Engineer: The target is a bacterial dinitrogenase iron-molybdenum cofactor biosynthesis domain-containing protein.

Target sequence: MILIPVELDEKTIAKGFRKAPMFVFIDPDTGIVVQENHFKKDKSALFFENFQKYDVDTLYVKGLGYKTYLKLQELGIKVSLIPEDVEFYTYIDPNELILLTDDNAEIYCTMGHHNKEDK

Starting minibinder: NPGARRVRLPRSAEPRARAAIRRMNRAGVRVVFVVRPDEIVLERQNEDEASRRLYARMVEELLQ

Modelled complex:
Amino acid sequence: MILIPVELDEKTIAKGFRKAPMFVFIDPDTGIVVQENHFKKDKSALFFENFQKYDVDTLYVKGLGYKTYLKLQELGIKVSLIPEDVEFYTYIDPNELILLTDDNAEIYCTMGHHNKEDK
Amino acid sequence: NPGARRVRLPRSAEPRARAAIRRMNRAGVRVVFVVRPDEIVLERQNEDEASRRLYARMVEELLQ
Repeated sequence: MILIPVELDEKTIAKGFRKAPMFVFIDPDTGIVVQENHFKKDKSALFFENFQKYDVDTLYVKGLGYKTYLKLQELGIKVSLIPEDVEFYTYIDPNELILLTDDNAEIYCTMGHHNKEDK
Repeated sequence: NPGARRVRLPRSAEPRARAAIRRMNRAGVRVVFVVRPDEIVLERQNEDEASRRLYARMVEELLQ
């Protein structure tokens, strides 16, 4: 199941992950489900404890911190970056995403101010 | 209105709506399912006549 963080408008891709107001779930069986992020107020440890209940294997995001990437990797969750010019989750092309790996994740996650919101 | 692309249902319809969406997805009718605090919303993505007819039939069953 793929997860995409979105804004309150249920369409715009959020800049971050943990504190996004809404989540989009993409499942081959049920299609697309949009719902509230019930854990957006949780501290990191509690957030990930609750997040594991979603059975997510893949995350598409505009950005996240390196510590958050390492936690997601520990949970067996693949992470791909969405290009900055893609505004709505319905416009995501899976073939244009950047898969984060051990070789590239530190570079993509650790540069710039945006990575601090994923602590 | 079962002919509308976008349909709002009470939260109590969520289990039946999820089952209907699985059948629609397997038949190639893409539906976005939005869960809000007090309602659920289904929105058909396909524009072809066959998809519109299947979606309308499934929605009619949900409204019973």

Analyst: Every structure and binding effect here is a computational prediction, not a measurement.

Engineer: What does R36Y do on the binder's second strand?

Analyst: Predicted affinity is lower, so the starting design remains the parent sequence. Arg36 forms a salt bridge with target Glu10, and with tyrosine there is no reliable bound structure. Losing the positive charge is a plausible cause.

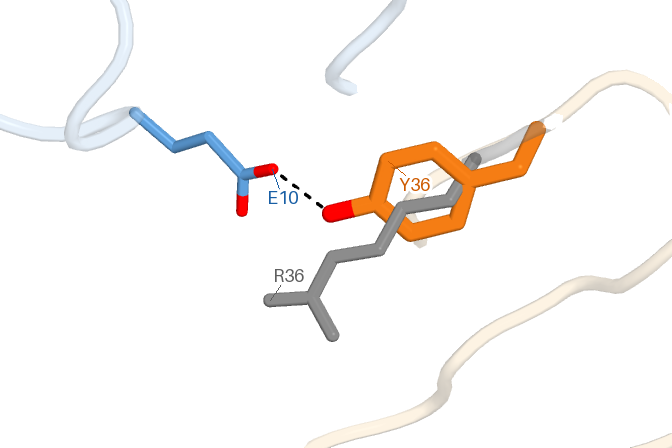
R36Y beside target Glu10, with the old side chain gray, the new one orange and target residues blue. Throughout, dashed lines are the polar contacts of just the one model drawn; the discussion ignores those that don't recur across predictions.

Engineer: How about I21L, in the first helix?

Analyst: The predicted effect is strongly positive, and this variant becomes the parent sequence. Both side chains rest against target Thr30. However, binder Asn25 moves its hydrogen bond from the backbone of target Thr30 to that of Pro28, and now packs against Thr30. Leucine branches farther from the backbone than isoleucine, which may let the helix settle better.

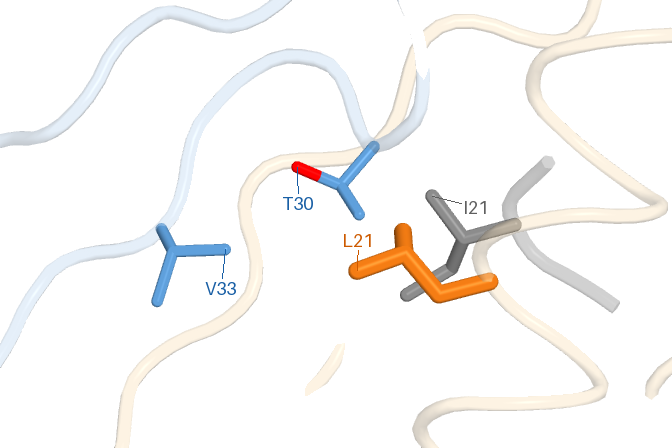
I21L with target Thr30 and Val33.

Engineer: What if F33M in the second strand is paired with L54F in the second helix?

Analyst: Predicted affinity is higher, and both swaps carry forward. Met33 keeps the backbone hydrogen bonds to target Ile32 and Val34 but gives up phenylalanine's contact with target Val33. Binder Asn25 trades packing against target Asp29 for Gly31, and binder Val34 gains contact with target Glu10. Position 54 has no lasting target contact either way. This variant alone cannot tell us which swap helps.

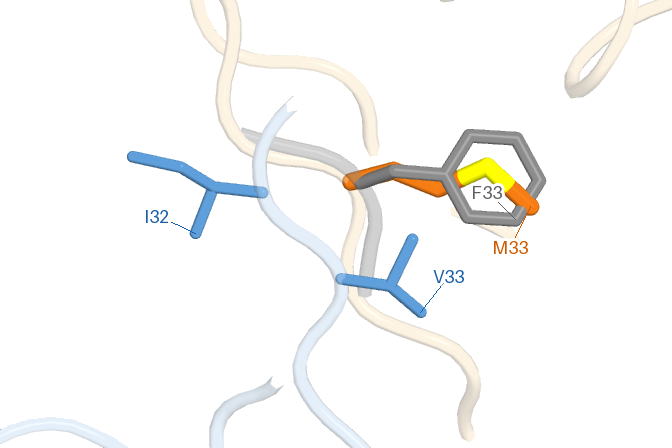
F33M with target Ile32 and Val33.

Engineer: And R30I, in a binder loop?

Analyst: That has a positive predicted effect and joins the parent sequence. Arg30 has no consistent target contact, while isoleucine just grazes target Ile32. A nonpolar side chain may suit that hydrophobic neighbor, though so faint a contact hardly explains the gain.

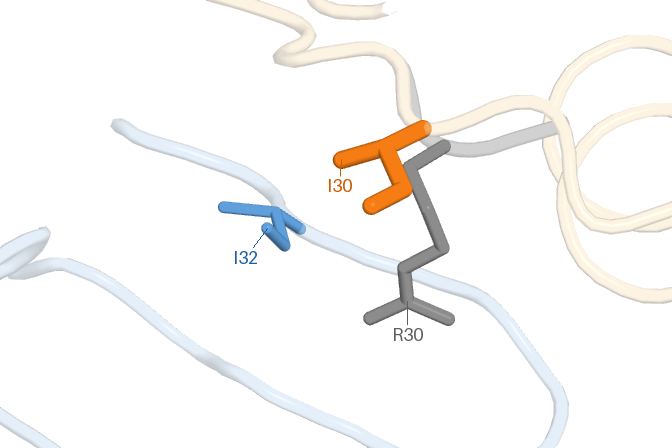
R30I with target Ile32.

Engineer: Back in the first helix, what comes of L21Q?

Analyst: Predicted affinity is much lower, so leucine stays. Glutamine still lies against target Thr30 and adds a hydrogen bond to the backbone of target Ile32. Meanwhile, binder Arg22 loses its salt bridge to target Asp29, and binder Asn25 loses contact with target Gly31. The new bond probably cannot repay those losses and the cost of taking a polar amide out of water.

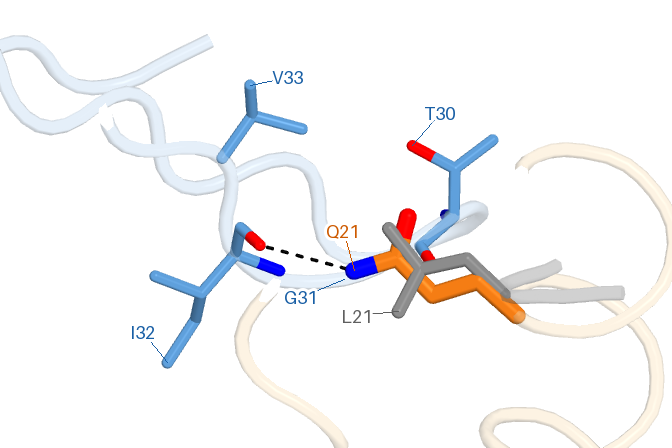
L21Q with target Thr30, Gly31, Ile32 and Val33.

Engineer: What about the neighboring swap, R22F?

Analyst: Its predicted effect is negative, and the parent sequence keeps arginine. Arg22 both packs against target Asp29 and pairs with its charge. Phenylalanine touches target Asp29 and Thr30 but cannot form a salt bridge, which suggests that charge matters more here than added surface.

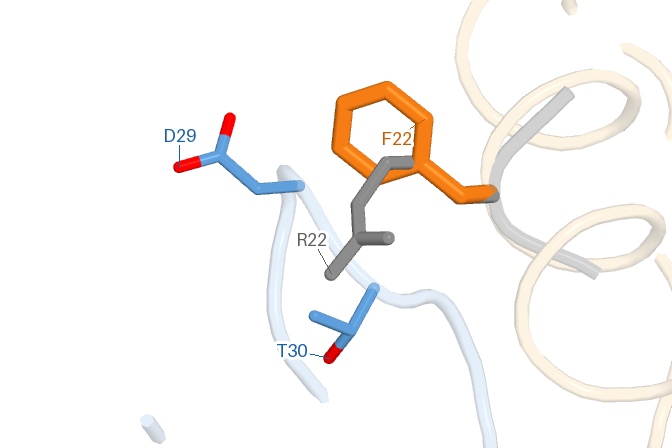
R22F with target Asp29 and Thr30.

Engineer: How does V32R fare on the second strand?

Analyst: It gives far lower predicted affinity and is dropped. Valine simply sits against target Ile32. Arginine keeps that contact, reaches target Val34, forms a salt bridge with target Glu10, and hydrogen-bonds to the Glu10 backbone and to target Tyr89. Binder Asn25 loses its contact with target Gly31. These changes do not readily explain the drop, though confining a long, charged chain beside hydrophobic residues may be costly.

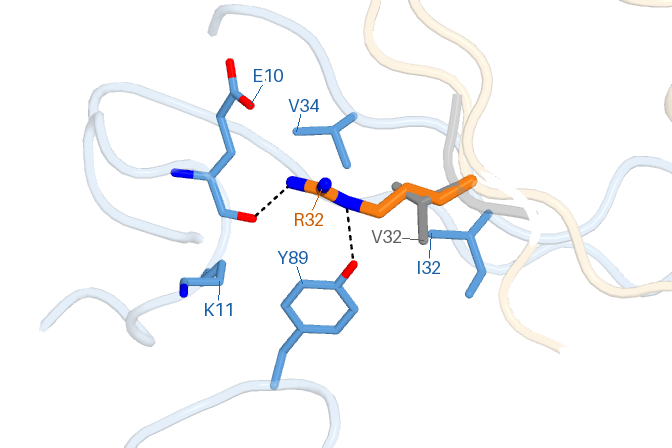
V32R with target Glu10, Lys11, Ile32, Val34 and Tyr89.

Engineer: What happens with M33F, which restores the starting residue?

Analyst: The predicted effect is strongly negative, so Met33 is retained. The backbone hydrogen bonds persist and the ring regains target Val33. But binder Asn25 shifts from target Gly31 back to Asp29, and binder Val34 lets go of target Glu10. Because binder Phe54 is unchanged, this variant isolates a preference for methionine in this background. Its flexibility may let neighboring residues fit better.

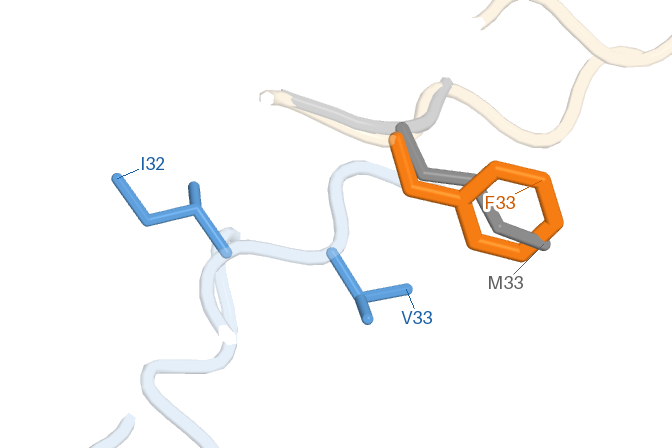
M33F with target Ile32 and Val33.

Engineer: What does L21Y do in the first helix?

Analyst: Predicted affinity is far lower, and the swap is set aside. Leucine nestles against target Thr30, whereas the tyrosine variant has no dependable placement on the target. The ring may be too bulky, but there are no trustworthy contacts to confirm that.

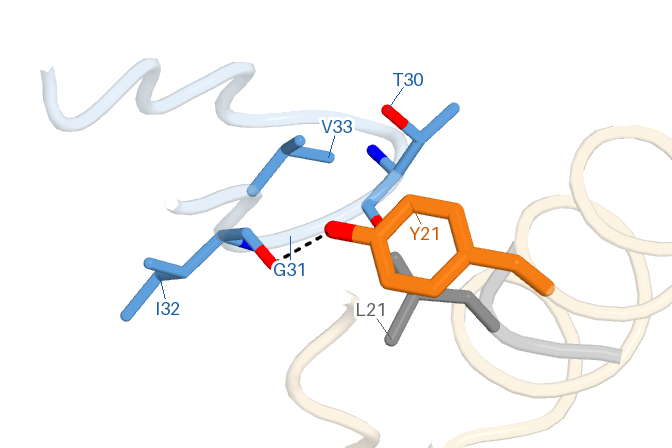
L21Y with target Thr30, Gly31, Ile32 and Val33.

Engineer: And L21F, the same ring without the hydroxyl?

Analyst: This also has a large negative predicted effect, leaving Leu21 in place. Phenylalanine extends the contact from target Thr30 to Gly31, Ile32 and Val33. Yet binder Arg22 loses its salt bridge to target Asp29, and binder Asn25 loses its hydrogen bonds to the backbone of target Pro28 and Asp29. The ring seems to gain its contacts by displacing the helix from that target loop.

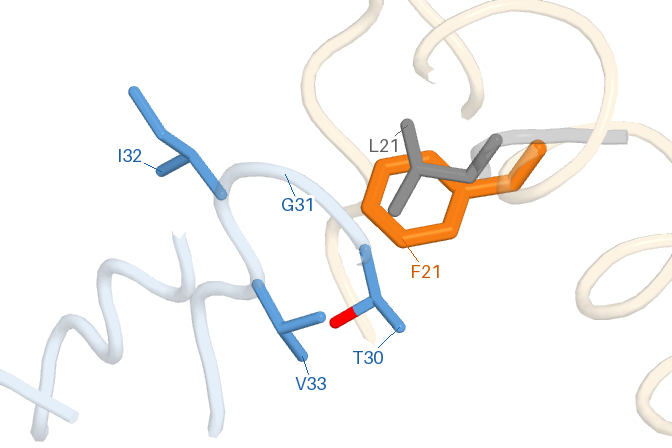
L21F with target Thr30, Gly31, Ile32 and Val33.

Engineer: One helical turn earlier, what about R18N?

Analyst: Predicted affinity is much lower, so Arg18 remains. Arginine only brushes target Val33 and Gln35, and the shorter asparagine has no persistent target contact. Those light touches do not account for so large a change. Asparagine's weak tendency to form helices, or the lost charge, could contribute.

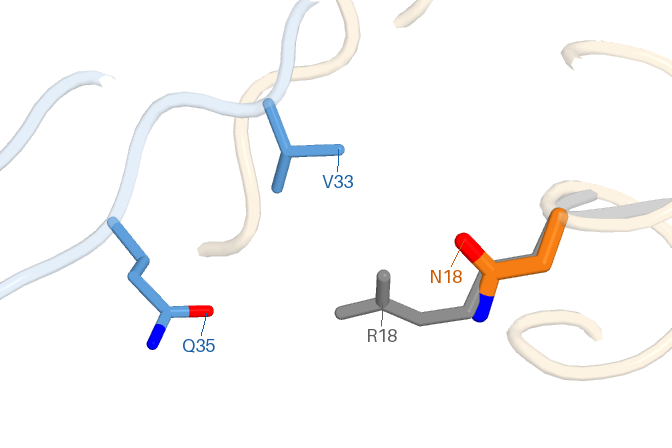
R18N with target Val33 and Gln35.

Engineer: On the second strand, how does V32M turn out?

Analyst: The predicted effect is strongly negative, and valine is kept. Val32 packs against target Ile32, but with methionine no convincing complex emerges. Taken with the arginine variant, this suggests that being nonpolar is not enough. Valine's compact, beta-branched shape, which favors strands, probably matters.

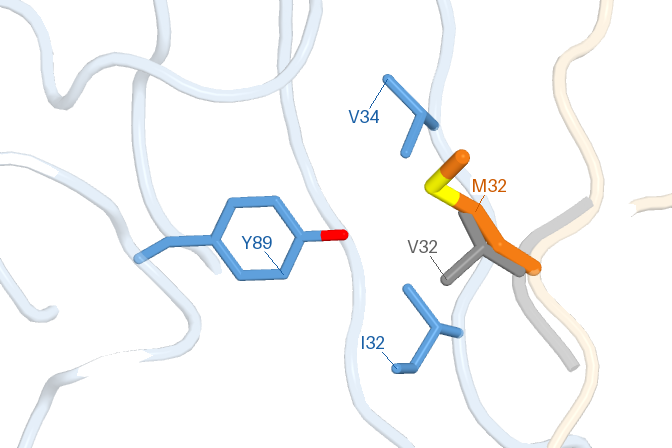
V32M with target Ile32, Val34 and Tyr89.

Engineer: What is the result for N25R in the first helix?

Analyst: Far lower predicted affinity, so the parent sequence is unchanged. Asn25 hydrogen-bonds to the backbone of target Pro28 and Asp29 and lies against Gly31. Arginine retains only the Pro28 bond and leans on Asp29 instead, while binder Arg22 loses its salt bridge to that aspartate. The short amide appears better matched to this loop's backbone.

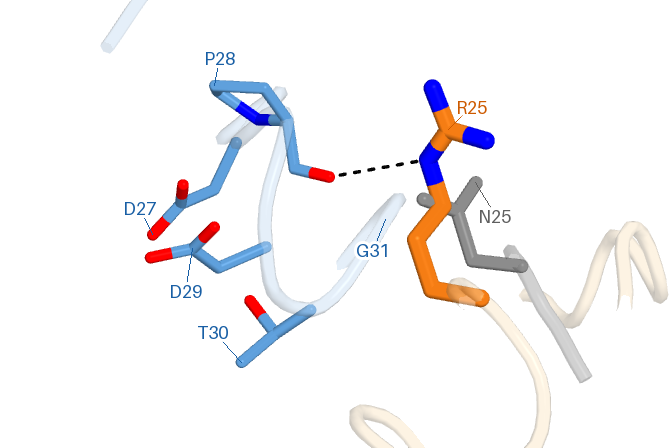
N25R with target Asp27, Pro28, Asp29, Thr30 and Gly31.

Engineer: Suppose the second strand takes M33W and V34W together?

Analyst: The pair has a strongly negative predicted effect, and neither is adopted. In the parent sequence, Met33 pairs its backbone with target Ile32 and Val34, while binder Val34 touches target Glu10 and Val34. The variant cannot be placed with confidence. Two large rings may obstruct strand pairing, but the blame cannot be divided between them.

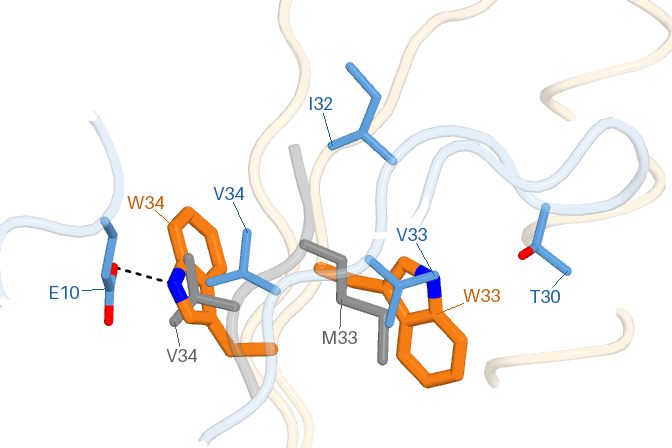
M33W and V34W with target Glu10, Thr30, Ile32, Val33 and Val34.

Engineer: And V31S with V32W, earlier in that strand?

Analyst: Predicted affinity is much lower, so both valines stay. Binder Val31 skims target Ile32 and Val32 packs against it, whereas the variant has no reliable binding arrangement. That fits the other larger residues at position 32, although serine could also weaken the strand, and neither swap is isolated.

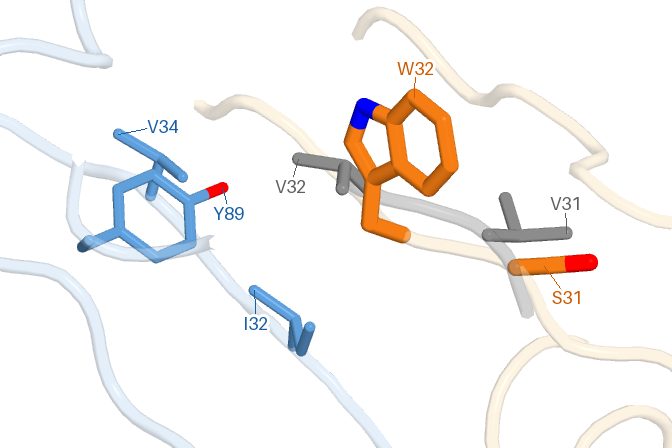
V31S and V32W with target Ile32, Val34 and Tyr89.

Engineer: What about V34R in that strand, with A50E in the second helix?

Analyst: Their predicted effect is negative, and neither carries forward. Binder Val34 fits against target Glu10 and Val34, and arginine exchanges that packing for a salt bridge to Glu10. Position 50 makes no sustained target contact before or after. The lost packing may outweigh the charge pair, but Glu50 could also affect the binder's own fold.

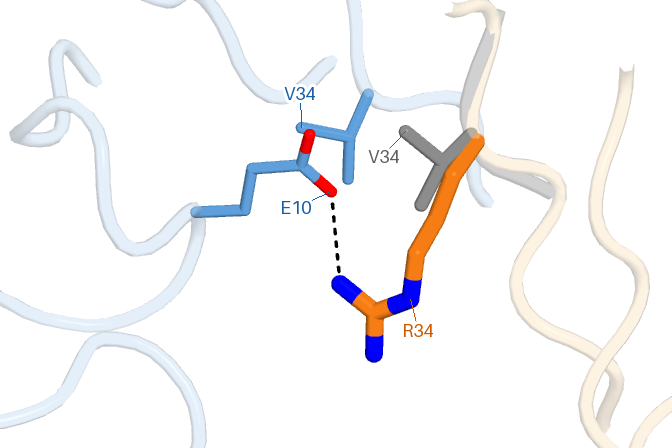
V34R with target Glu10 and Val34.

Engineer: How does L21A compare in the first helix?

Analyst: Its predicted affinity is far lower, and leucine is retained. Alanine scarcely reaches target Thr30, so it probably leaves a gap that leucine fills. With isoleucine, glutamine and both aromatics also trailing leucine, the site appears selective for size, shape and nonpolar character together.

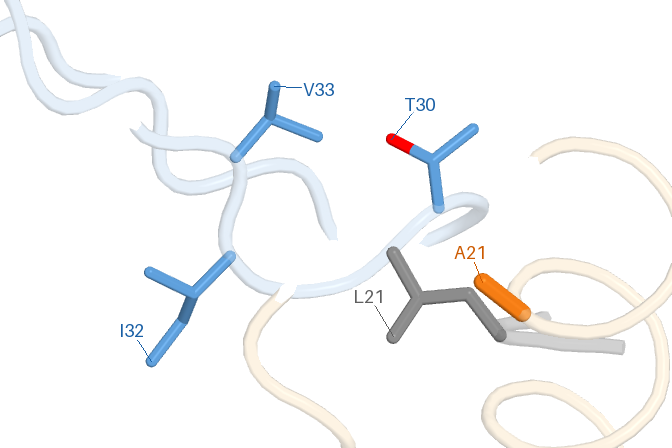
L21A with target Thr30, Ile32 and Val33.

Engineer: Which variant is best overall?

Analyst: The one carrying I21L, R30I, F33M and L54F, whose predicted affinity is much higher than the starting design's and whose interface is confidently modelled.

Best sequence: NPGARRVRLPRSAEPRARAALRRMNRAGVIVVMVVRPDEIVLERQNEDEASRRFYARMVEELLQ

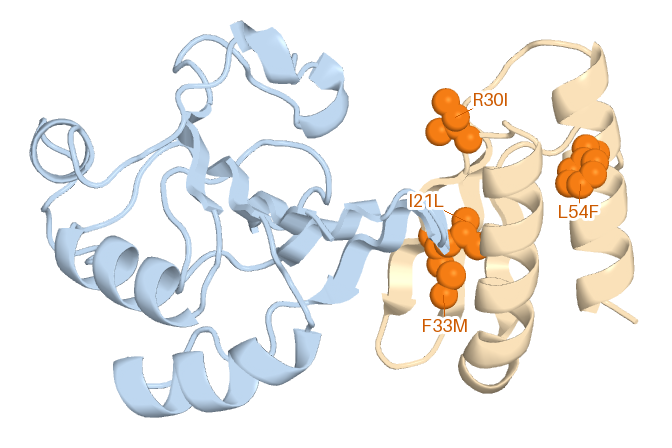
The whole final complex, with the target pale blue, the binder pale orange and side chains that differ from the start as orange spheres.

Engineer: So what does this target want from a binder?

Analyst: The predictions favor a strand paired with the target's strand, plus a helix fitted against target Pro28 through Gly31. On the binder strand, Met33 and Val35 supply backbone hydrogen bonds, with flexible methionine preferred over phenylalanine at 33. Compact valines at 32 and 34 cover target Ile32 and Val34, and positively charged Arg36 meets target Glu10. In the preceding binder loop, isoleucine is favored over arginine at 30.

On the binder helix, they favor a medium-sized, nonpolar leucine at 21 against target Thr30, a short asparagine at 25 to bond with the target loop's backbone, and arginines at 22 and 26 to pair with target Asp29. Binder Arg18 is worth keeping too, though its role is unclear.

They disfavor aromatic, polar or tiny residues at binder position 21, long or bulky replacements for the strand valines, and removing the charges at 22 and 36. Extra contacts alone do not ensure higher predicted affinity, particularly when they come at the expense of those made by binder Arg22 and Asn25.